# Side-chain changes in a minibinder against allophanate hydrolase subunit 1

A phenylalanine in a glycine-rich loop marks the site examined here on bacterial allophanate hydrolase subunit 1. An 84-residue minibinder was altered in rounds, each compared with the best version so far, the working design. All structures and binding outcomes were computed, and none was measured in the laboratory.

Target sequence: MADWVALGDRAIRFARPARSARTIVHAVRAWPGVVDVVVARGEVAAYFAAEPHVDPAWIAALATAPDAPEPGRDIALPAAYHGPDLAEVAAALGLAVDEVCALHAGATYTVETMGFSPGFAYLSGLPAALELPRRTTPRTRVPAGSIAIAGSQTGVYPFDSPGGWHLIGSVVGIKMFGPDGSLLQLGDRVRFVP

Starting binder: GIDWEEFFEELRERLKDLDDDELKRILSNDVLNKLDLDDFRDFMEAIYGEEALEYFDDEKLERKGRRFLFEFLVSVIKEGEPPF

Backbone model:
């Protein structure tokens, strides 16, 4: 039986089962009263409209939940690769700047996690050649639209905000977060188009 | 409202040495449950600026504010920096 703990008065958290984020979200969204789900590397949080009433069998069932239905949308993000950290990233990785850009733009990413940061979609699929630890000193303000990498992930800052990821470019002519919420959704497949 | 810089520093000094499970339990049960909607609005403004508040009505802040602040606090307390 998987255990869970309270997260405030309207949510729970529990250990992440060895399933894809899409499958976990699909299954957890079906639980009575759930209004939002966040899947992190090692944990899941389920948010409820009111005080949670959780059946422990729901968590146990996630290990064998059916795979989520057909994947989400294919999203192309116009990109300009001229971020302030691009040259430094290339040097640290032993790559030419054009190689960094080609590797990043050449991959197809998946939105693995939403909701740990407002509007920030964590994209999985970063080529291993591009892996770097986050910056030692975070910036106090990263411009909205900045394309960034850290560890095995990439993402786009939806607002001006503090941030510790390496800035390699910016999206062009689009807003990542607007009146209707986040442009990207969990399960979207994302490509950056220079 | 809350002086968020002073609030974060005080929490970090008191909580940085706890293991992850105890830290998360204290944050969720003893800290975040005592904050109201204005507190979460102040947090969002401090981190993302006034313009971001255009996109987060009171319902969204009440529903998601604890989650955002929780993850931010865990990262700041354990690692001294935001999660992004």
């Amino acid at each position: 039986m998987a255990d869970w703990v309270a997260l405030g008065d309207r949510a729970i958290r529990f250990a992440r089962p060895a399933r894809s984020a899409r499958t976990i979200v699909h299954a957890v969204r079906a639980w009575p009263g759930v209004v939002d789900v966040v899947v992190a590397r090692g944990e899941v949080a389920a948010y409820f409209a009111a005080e949670p009433h959780v059946d422990p069998a729901w968590i146990a069932a996630l290990a064998t939940a059916p795979d989520a239905p057909e994947p989400g949308r294919d999203i192309a993000l116009p990109a300009a690769y001229h971020g302030p950290d691009l040259a430094e990233v290339a040097a640290a990785l032993g790559l030419a700047v054009d190689e960094v850009c080609a590797l990043h733009a050449g991959a197809t990413y998946t939105v693995e996690t939403m909701g740990f940061s407002p509007g920030f979609a964590y994209l999985s699929g970063l080529p291993a050649a591009l892996e770097l630890p986050r910056r030692t000193t975070p910036r106090t303000r990263v411009p909205a639209g900045s394309i960034a990498i850290a560890g095995s992930q990439t993402g786009v800052y939806p607002f001006d905000s503090p941030g510790g990821w390496h800035l390699i470019g910016s999206v062009v002519g689009i807003k990542m977060f607007g009146p209707d919420g986040s442009l990207l959704q969990l399960g979207d497949r994302v490509r950056f188009v220079p | 409202g809350i002086d968020w810089e002073e609030f974060f520093e005080e929490l970090r000094e008191r909580l940085k040495d706890l293991d992850d499970d105890e830290l998360k339990r204290i944050l969720s049960n003893d800290v975040l449950n005592k904050l109201d909607l204005d507190d979460f609005r102040d947090f969002m403004e401090a981190i993302y600026g006034e313009e971001a508040l255009e996109y987060f009505d009171d319902e969204k802040l009440e529903r998601k504010g604890r989650r955002f602040l929780f993850e931010f606090l865990v990262s700041v307390i354990k690692e001294g920096e935001p999660p992004f």

## Round 1: tyrosine 48 to tryptophan, arginine 66 to histidine, phenylalanine 70 to tyrosine, glutamate 81 to glutamine

The starting binder could not be placed reliably, so its contacts were unknown. The predicted outcome was a gain in binding, and this became the working design.

Binder Trp48, in helix 3, lay against target Ser117, Pro118 and Phe159, hydrogen-bonding to the serine. In helix 5, His66 met target Leu7 and Gly8, while Tyr70 hydrogen-bonded to target Arg13 and Glu43. Binder Gln81 bonded to the backbone of target Arg135. Any of these could have helped settle the pose.

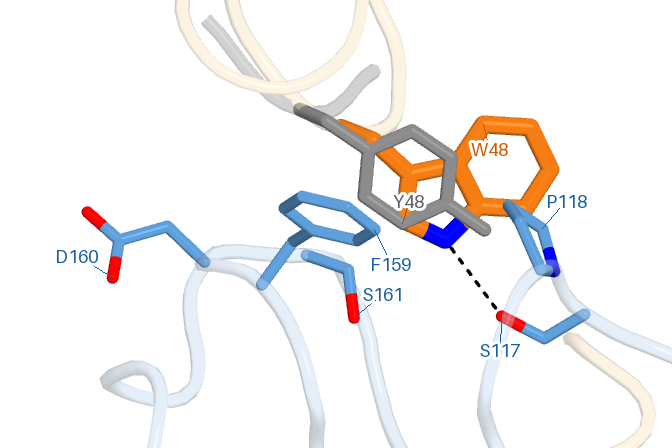
Tyrosine 48 to tryptophan near target Ser117, Pro118 and Phe159, with the old side chain gray, the new one orange and target residues blue. These views use one predicted model apiece and draw its polar contacts as dashes; the discussion ignores those that don't recur across predictions.

## Round 2: serine 28 to threonine, glutamate 71 to leucine, phenylalanine 84 to tyrosine

Binder Ser28 hydrogen-bonded to target Arg13, Glu71 touched target Phe116, and the terminal Phe84 sat among target Ser117, Phe120, Tyr157 and Pro162. The altered form was predicted to grip less tightly and was dropped.

Binder Leu71 still touched target Phe116, and Tyr84 traded target Pro162 for Phe116 and Trp165. Binder Thr28 lost the serine's hydrogen bond, one possible cost.

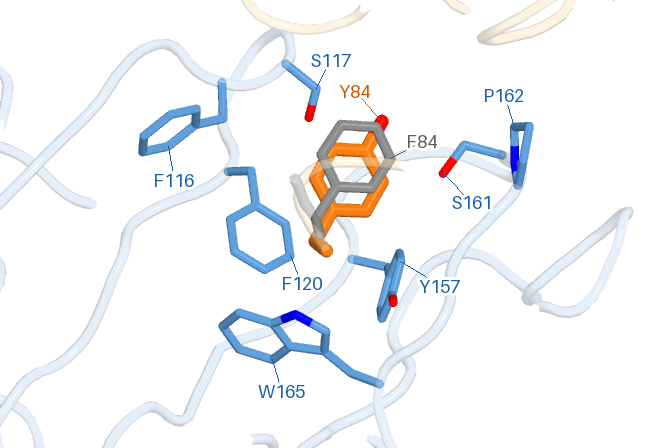
Phenylalanine 84 to tyrosine near target Phe120, Tyr157 and Trp165.

## Round 3: phenylalanine 56 to valine, tyrosine 70 to leucine, proline 82 to tyrosine, phenylalanine 84 to isoleucine

Binder Phe56 rested on target Pro118 and Phe177, and Pro82 made a backbone hydrogen bond to target Arg134. Tyr70 and Phe84 sat as described above. The variant's predicted hold was much weaker, and it was discarded.

No dependable pose remained, plausibly because smaller aliphatic groups could not replace the lost rings.

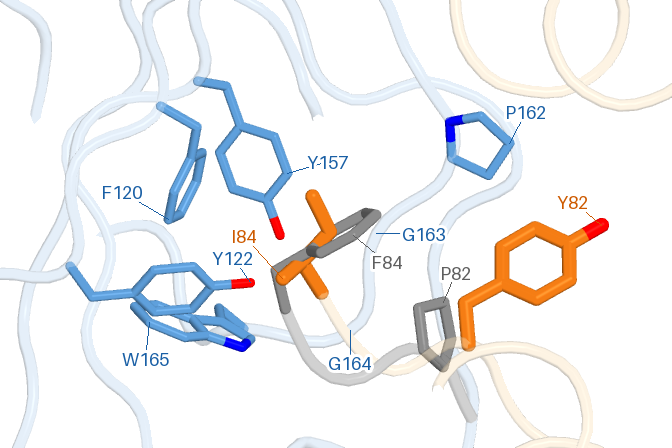
Phenylalanine 84 to isoleucine and proline 82 to tyrosine near target Phe120, Tyr157 and Pro162.

## Round 4: lysine 24 to glutamate, alanine 52 to leucine, phenylalanine 68 to glutamine, glutamate 79 to lysine

Binder Lys24 and Glu79 formed salt bridges with target Glu43 and Arg134, respectively. Ala52 touched target Phe159, and Phe68 target Pro118. The variant was a far weaker predicted hit and was rejected.

Its placement was uncertain. Both charge reversals would probably have turned attraction into repulsion.

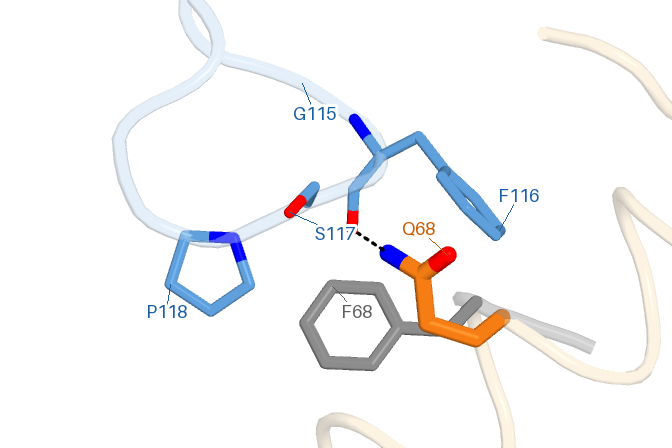
Phenylalanine 68 to glutamine beside target Phe116 and Pro118.

## Round 5: aspartate 21 to glutamate, alanine 52 to valine, phenylalanine 68 to tyrosine

Binder Asp21, in helix 2, had no stable partner, while Ala52 and Phe68 touched target Phe159 and Pro118. The changes helped predicted binding and were carried forward.

The longer Glu21 reached target Arg13 in a salt bridge, Val52 added target Pro118, and Tyr68 spread along target Gly115 to Pro118. Slightly greater reach may have helped at any of these positions.

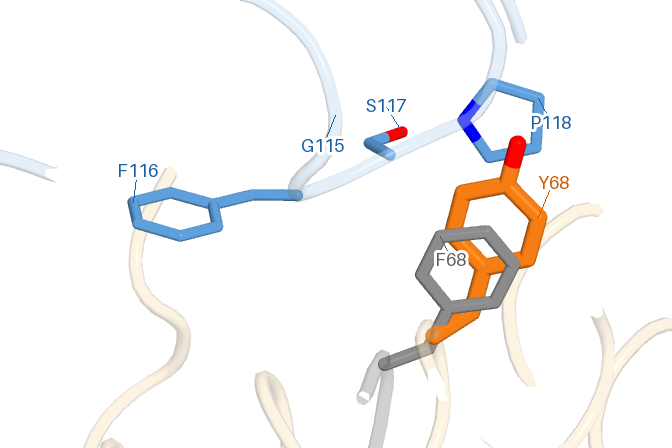
Phenylalanine 68 to tyrosine beside target Gly115 to Pro118.

## Round 6: arginine 25 to tyrosine, isoleucine 47 to proline, valine 52 to isoleucine

Binder Arg25 grazed target Arg13, Ile47 grazed target Asp160 to Pro162, and Val52 contacted target Pro118 and Phe159. The computed outcome was a large loss of binding, so none was kept.

The pose became unreliable. Proline, lacking a backbone amide hydrogen, may have disrupted helix 3.

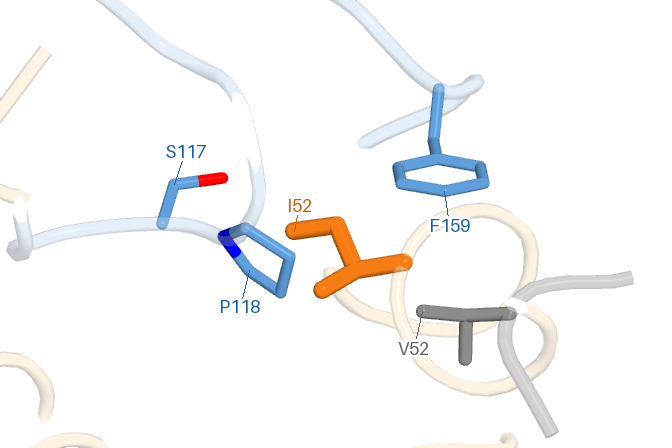
Valine 52 to isoleucine, laid onto the earlier design's pose, near target Pro118 and Phe159.

## Round 7: tryptophan 48 to isoleucine

Binder Trp48 covered target Ser117, Pro118 and Phe159. The isoleucine form was predicted to grip far less tightly, and tryptophan stayed.

This change alone left no credible pose. The broad indole ring probably filled a surface that isoleucine could not span.

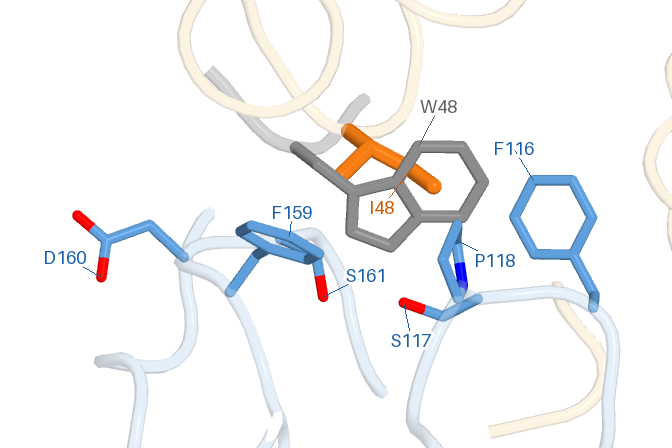
Tryptophan 48 to isoleucine near target Ser117, Pro118 and Phe159.

## Round 8: arginine 63 to valine

Binder Arg63, in helix 5, only brushed target Val35. In the valine variant, the modelled hold was much stronger, and it became the working design.

Val63 nestled against target Val35 and Tyr47. Binder Lys64 gained a salt bridge to target Asp36, although Trp48 lost its hydrogen bond. A compact nonpolar group apparently suited this patch.

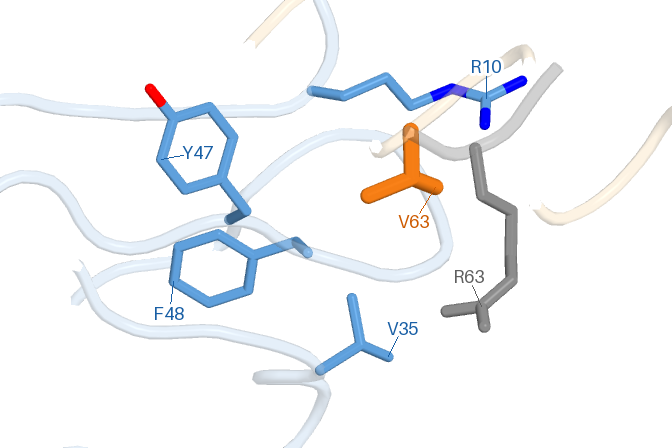
Arginine 63 to valine near target Val35 and Tyr47.

## Round 9: glutamate 50 to lysine, glutamate 71 to phenylalanine, phenylalanine 72 to valine

Binder Glu71 touched target Phe116, whereas Glu50 and Phe72 had no lasting target contacts. The result was a much weaker predicted hit and was set aside.

Phe71 reached target Val38, Gly115, Phe116 and Tyr122, but salt bridges to target Glu43 and Lys175 disappeared. Shrinking Phe72 may also have loosened the binder's own core.

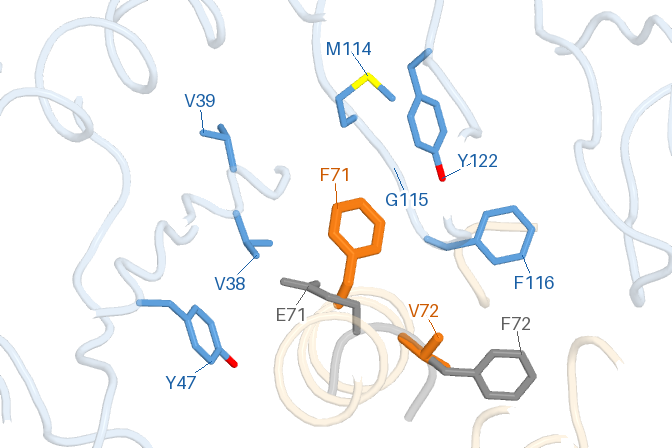
Glutamate 71 to phenylalanine and phenylalanine 72 to valine near target Val38, Phe116 and Tyr122.

## Round 10: tyrosine 55 to methionine, tyrosine 70 to lysine, proline 82 to alanine, phenylalanine 84 to proline

Binder Tyr55, in helix 4, covered target Phe159 and Phe177 to Pro179. Tyr70 now touched only target Leu7, and Pro82 and Phe84 held the tail against the target. The changes severely hurt predicted binding and were dropped.

No reliable pose emerged, probably reflecting the loss of aromatic packing at separate patches.

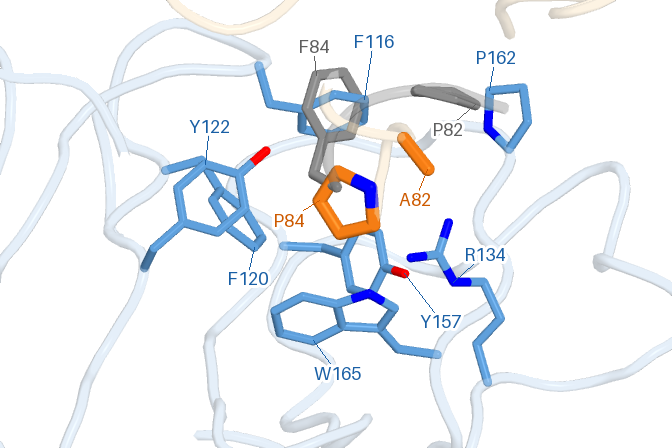
Phenylalanine 84 to proline and proline 82 to alanine near target Phe120, Arg134 and Tyr157.

## Round 11: tyrosine 70 to isoleucine, glutamine 81 to methionine, phenylalanine 84 to alanine

Binder Tyr70 touched target Leu7, Gln81 bonded to the target Arg135 backbone, and Phe84 lay against target Phe120 and Tyr157. The predicted outcome was a large loss of binding, and the variant was rejected.

Ile70 lost steady contact, and Met81 lost the hydrogen bond. Ala84 kept backbone bonds but no longer packed against target Tyr157 or Pro162, suggesting that the tail's side chains also mattered.

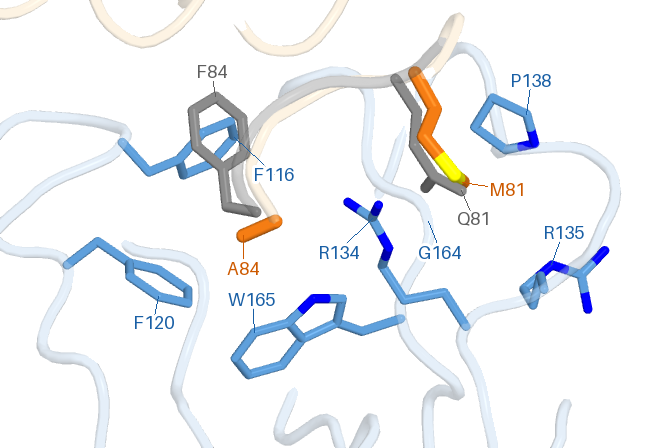
Phenylalanine 84 to alanine and glutamine 81 to methionine near target Phe120, Arg135 and Trp165.

## Round 12: lysine 24 to leucine, asparagine 33 to glutamine, glutamate 71 to aspartate

Binder Lys24 paired with target Glu43, Asn33 skimmed target Gly8 and Asp9, and Glu71 touched target Phe116. This form was expected to grip far less tightly and was not kept.

Gln33 and Asp71 made similar contacts to their predecessors. Leu24 met target Val5, Leu7 and Arg13, which may not have repaid the lost salt bridge.

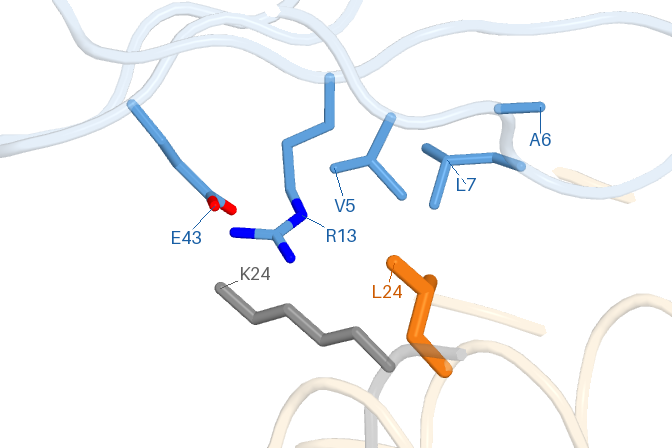
Lysine 24 to leucine near target Leu7, Arg13 and Glu43.

## Round 13: glutamate 21 to aspartate, phenylalanine 56 to tyrosine, tyrosine 70 to valine, glutamate 79 to proline

Binder Glu21 and Glu79 paired with target Arg13 and Arg134. Phe56 touched target Pro118 and Phe177, and Tyr70 target Leu7. The predicted hold was much weaker, and the variant was discarded.

The binder shifted. Val70 still met target Leu7, but Tyr56 lost target Pro118. Both salt bridges vanished, along with that of binder Lys24, a likely cost.

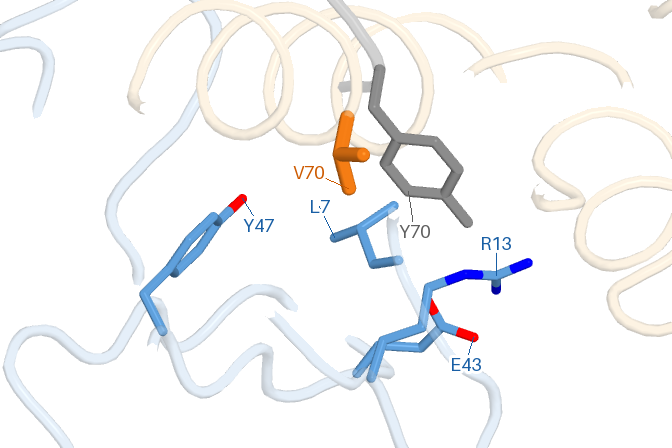
Tyrosine 70 to valine near target Leu7, Arg13 and Glu43.

## Round 14: arginine 25 to tryptophan, asparagine 29 to leucine, valine 52 to phenylalanine, glutamate 79 to tyrosine

Binder Arg25 and Asn29 grazed target Arg13 and Ala6. Val52 touched target Pro118 and Phe159, and Glu79 paired with target Arg134. The variant was a far weaker computed hit and was dropped.

The pose moved, with Leu29 meeting target Leu7, Phe52 adding target Phe177, and Tyr79 lying along target Ala40 to Glu43. These contacts apparently did not offset the salt bridges lost at binder positions 24 and 79.

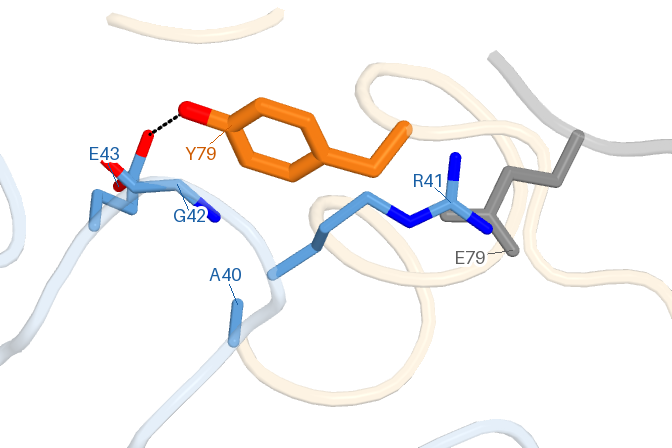
Glutamate 79 to tyrosine near target Ala40 to Glu43, with the old binder laid onto the new pose.

## Round 15: serine 28 to methionine, valine 63 to glutamine, tyrosine 68 to leucine

Binder Ser28 now bonded to the target Ala6 backbone, Val63 touched target Val35 and Tyr47, and Tyr68 lined target Gly115 to Pro118. The changes greatly hurt predicted binding and were rejected.

Met28 lost the hydrogen bond, Gln63 only brushed target Tyr47, and Leu68 kept only target Phe116. Thinner coverage of that loop may have contributed.

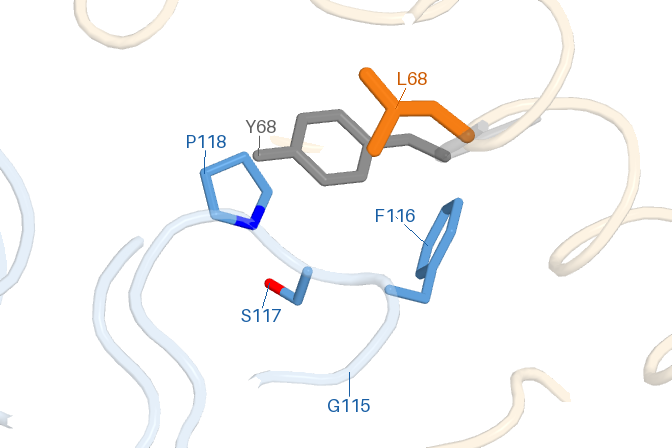
Tyrosine 68 to leucine beside target Gly115 to Pro118.

## Round 16: valine 63 to arginine, histidine 66 to arginine, glutamate 71 to tyrosine

Binder Val63 touched target Val35 and Tyr47, His66 target Leu7, and Glu71 target Phe116. The modelled outcome was a gain in binding, and all were carried forward.

The restored arginines made little contact, while Tyr71 bridged target Val38 and Phe116. That ring may have outweighed the loss of Val63, but it was never tested alone, and a variant containing Phe71 had fared poorly.

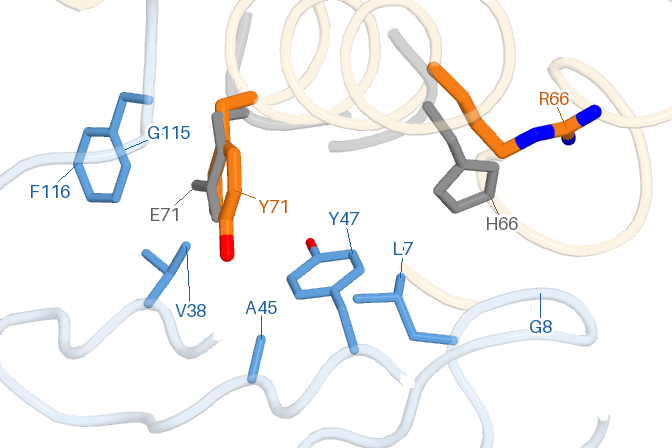
Glutamate 71 to tyrosine and histidine 66 to arginine near target Leu7, Val38 and Phe116.

## Round 17: tyrosine 55 to arginine, tyrosine 68 to tryptophan, glutamine 81 to alanine

Binder Tyr55 covered target Phe159 and Phe177 to Pro179, Tyr68 lined target Phe116 to Pro118, and Gln81 bonded to the target Arg135 backbone. This form was predicted to grip far less tightly and was discarded.

It could not be placed with confidence. Arginine may have suited the nonpolar patch poorly, tryptophan may have crowded the loop, and alanine could not supply the side-chain hydrogen bond.

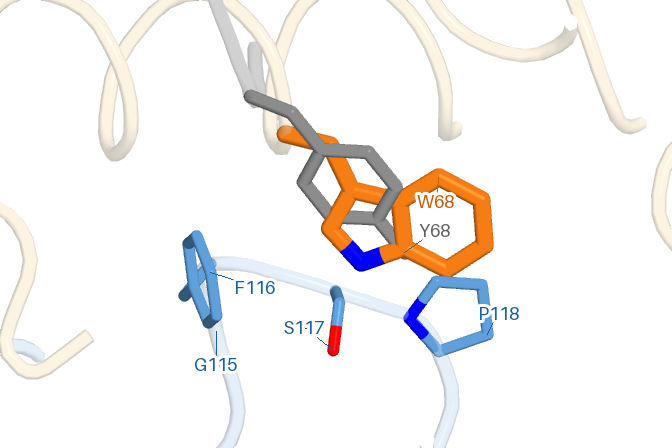
Tyrosine 68 to tryptophan beside target Gly115 to Pro118.

## The final design and the target's preferences

The round 16 design was the best overall, with a confidently modelled interface and far stronger predicted binding than the start. Its new residues were Glu21, Trp48, Val52, Tyr68, Tyr70, Tyr71 and Gln81.

Final binder: GIDWEEFFEELRERLKDLDDEELKRILSNDVLNKLDLDDFRDFMEAIWGEEVLEYFDDEKLERKGRRYLYYFLVSVIKEGQPPF

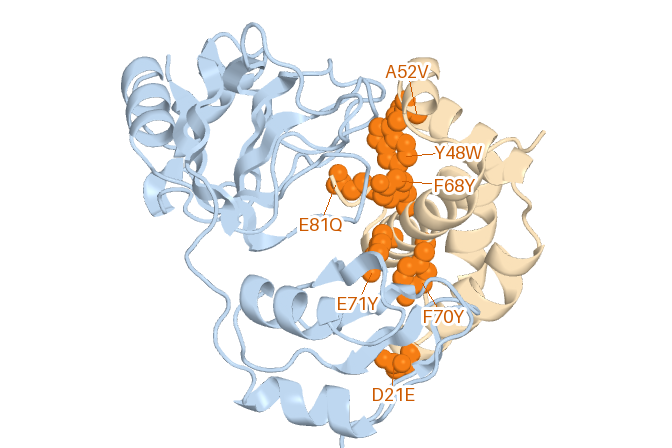
The final complex, with the target pale blue, the binder pale orange and side chains that differ from the start as orange spheres.

The predictions favored aromatic cover over target Phe116 to Pro118, Phe159 and Phe177, supplied by binder Trp48, Tyr55, Phe56, Tyr68 and Tyr71, with a compact Val52 alongside. Binder Tyr70 covered target Leu7, and Phe84 sat against target Phe120 and Tyr157 while Gln81 and the tail's backbone supplied hydrogen bonds. Complementary charges completed the interface: binder Glu21, Lys24, Arg67 and Glu79 paired with target Arg13, Glu43, Asp36 and Arg134, respectively.

Only Trp48 and Val63 were supported by single changes, and Val63 was never tried with Tyr71. With that caution, the predictions argued against replacing interface rings with smaller aliphatic groups, removing or reversing paired charges, and placing proline in helices.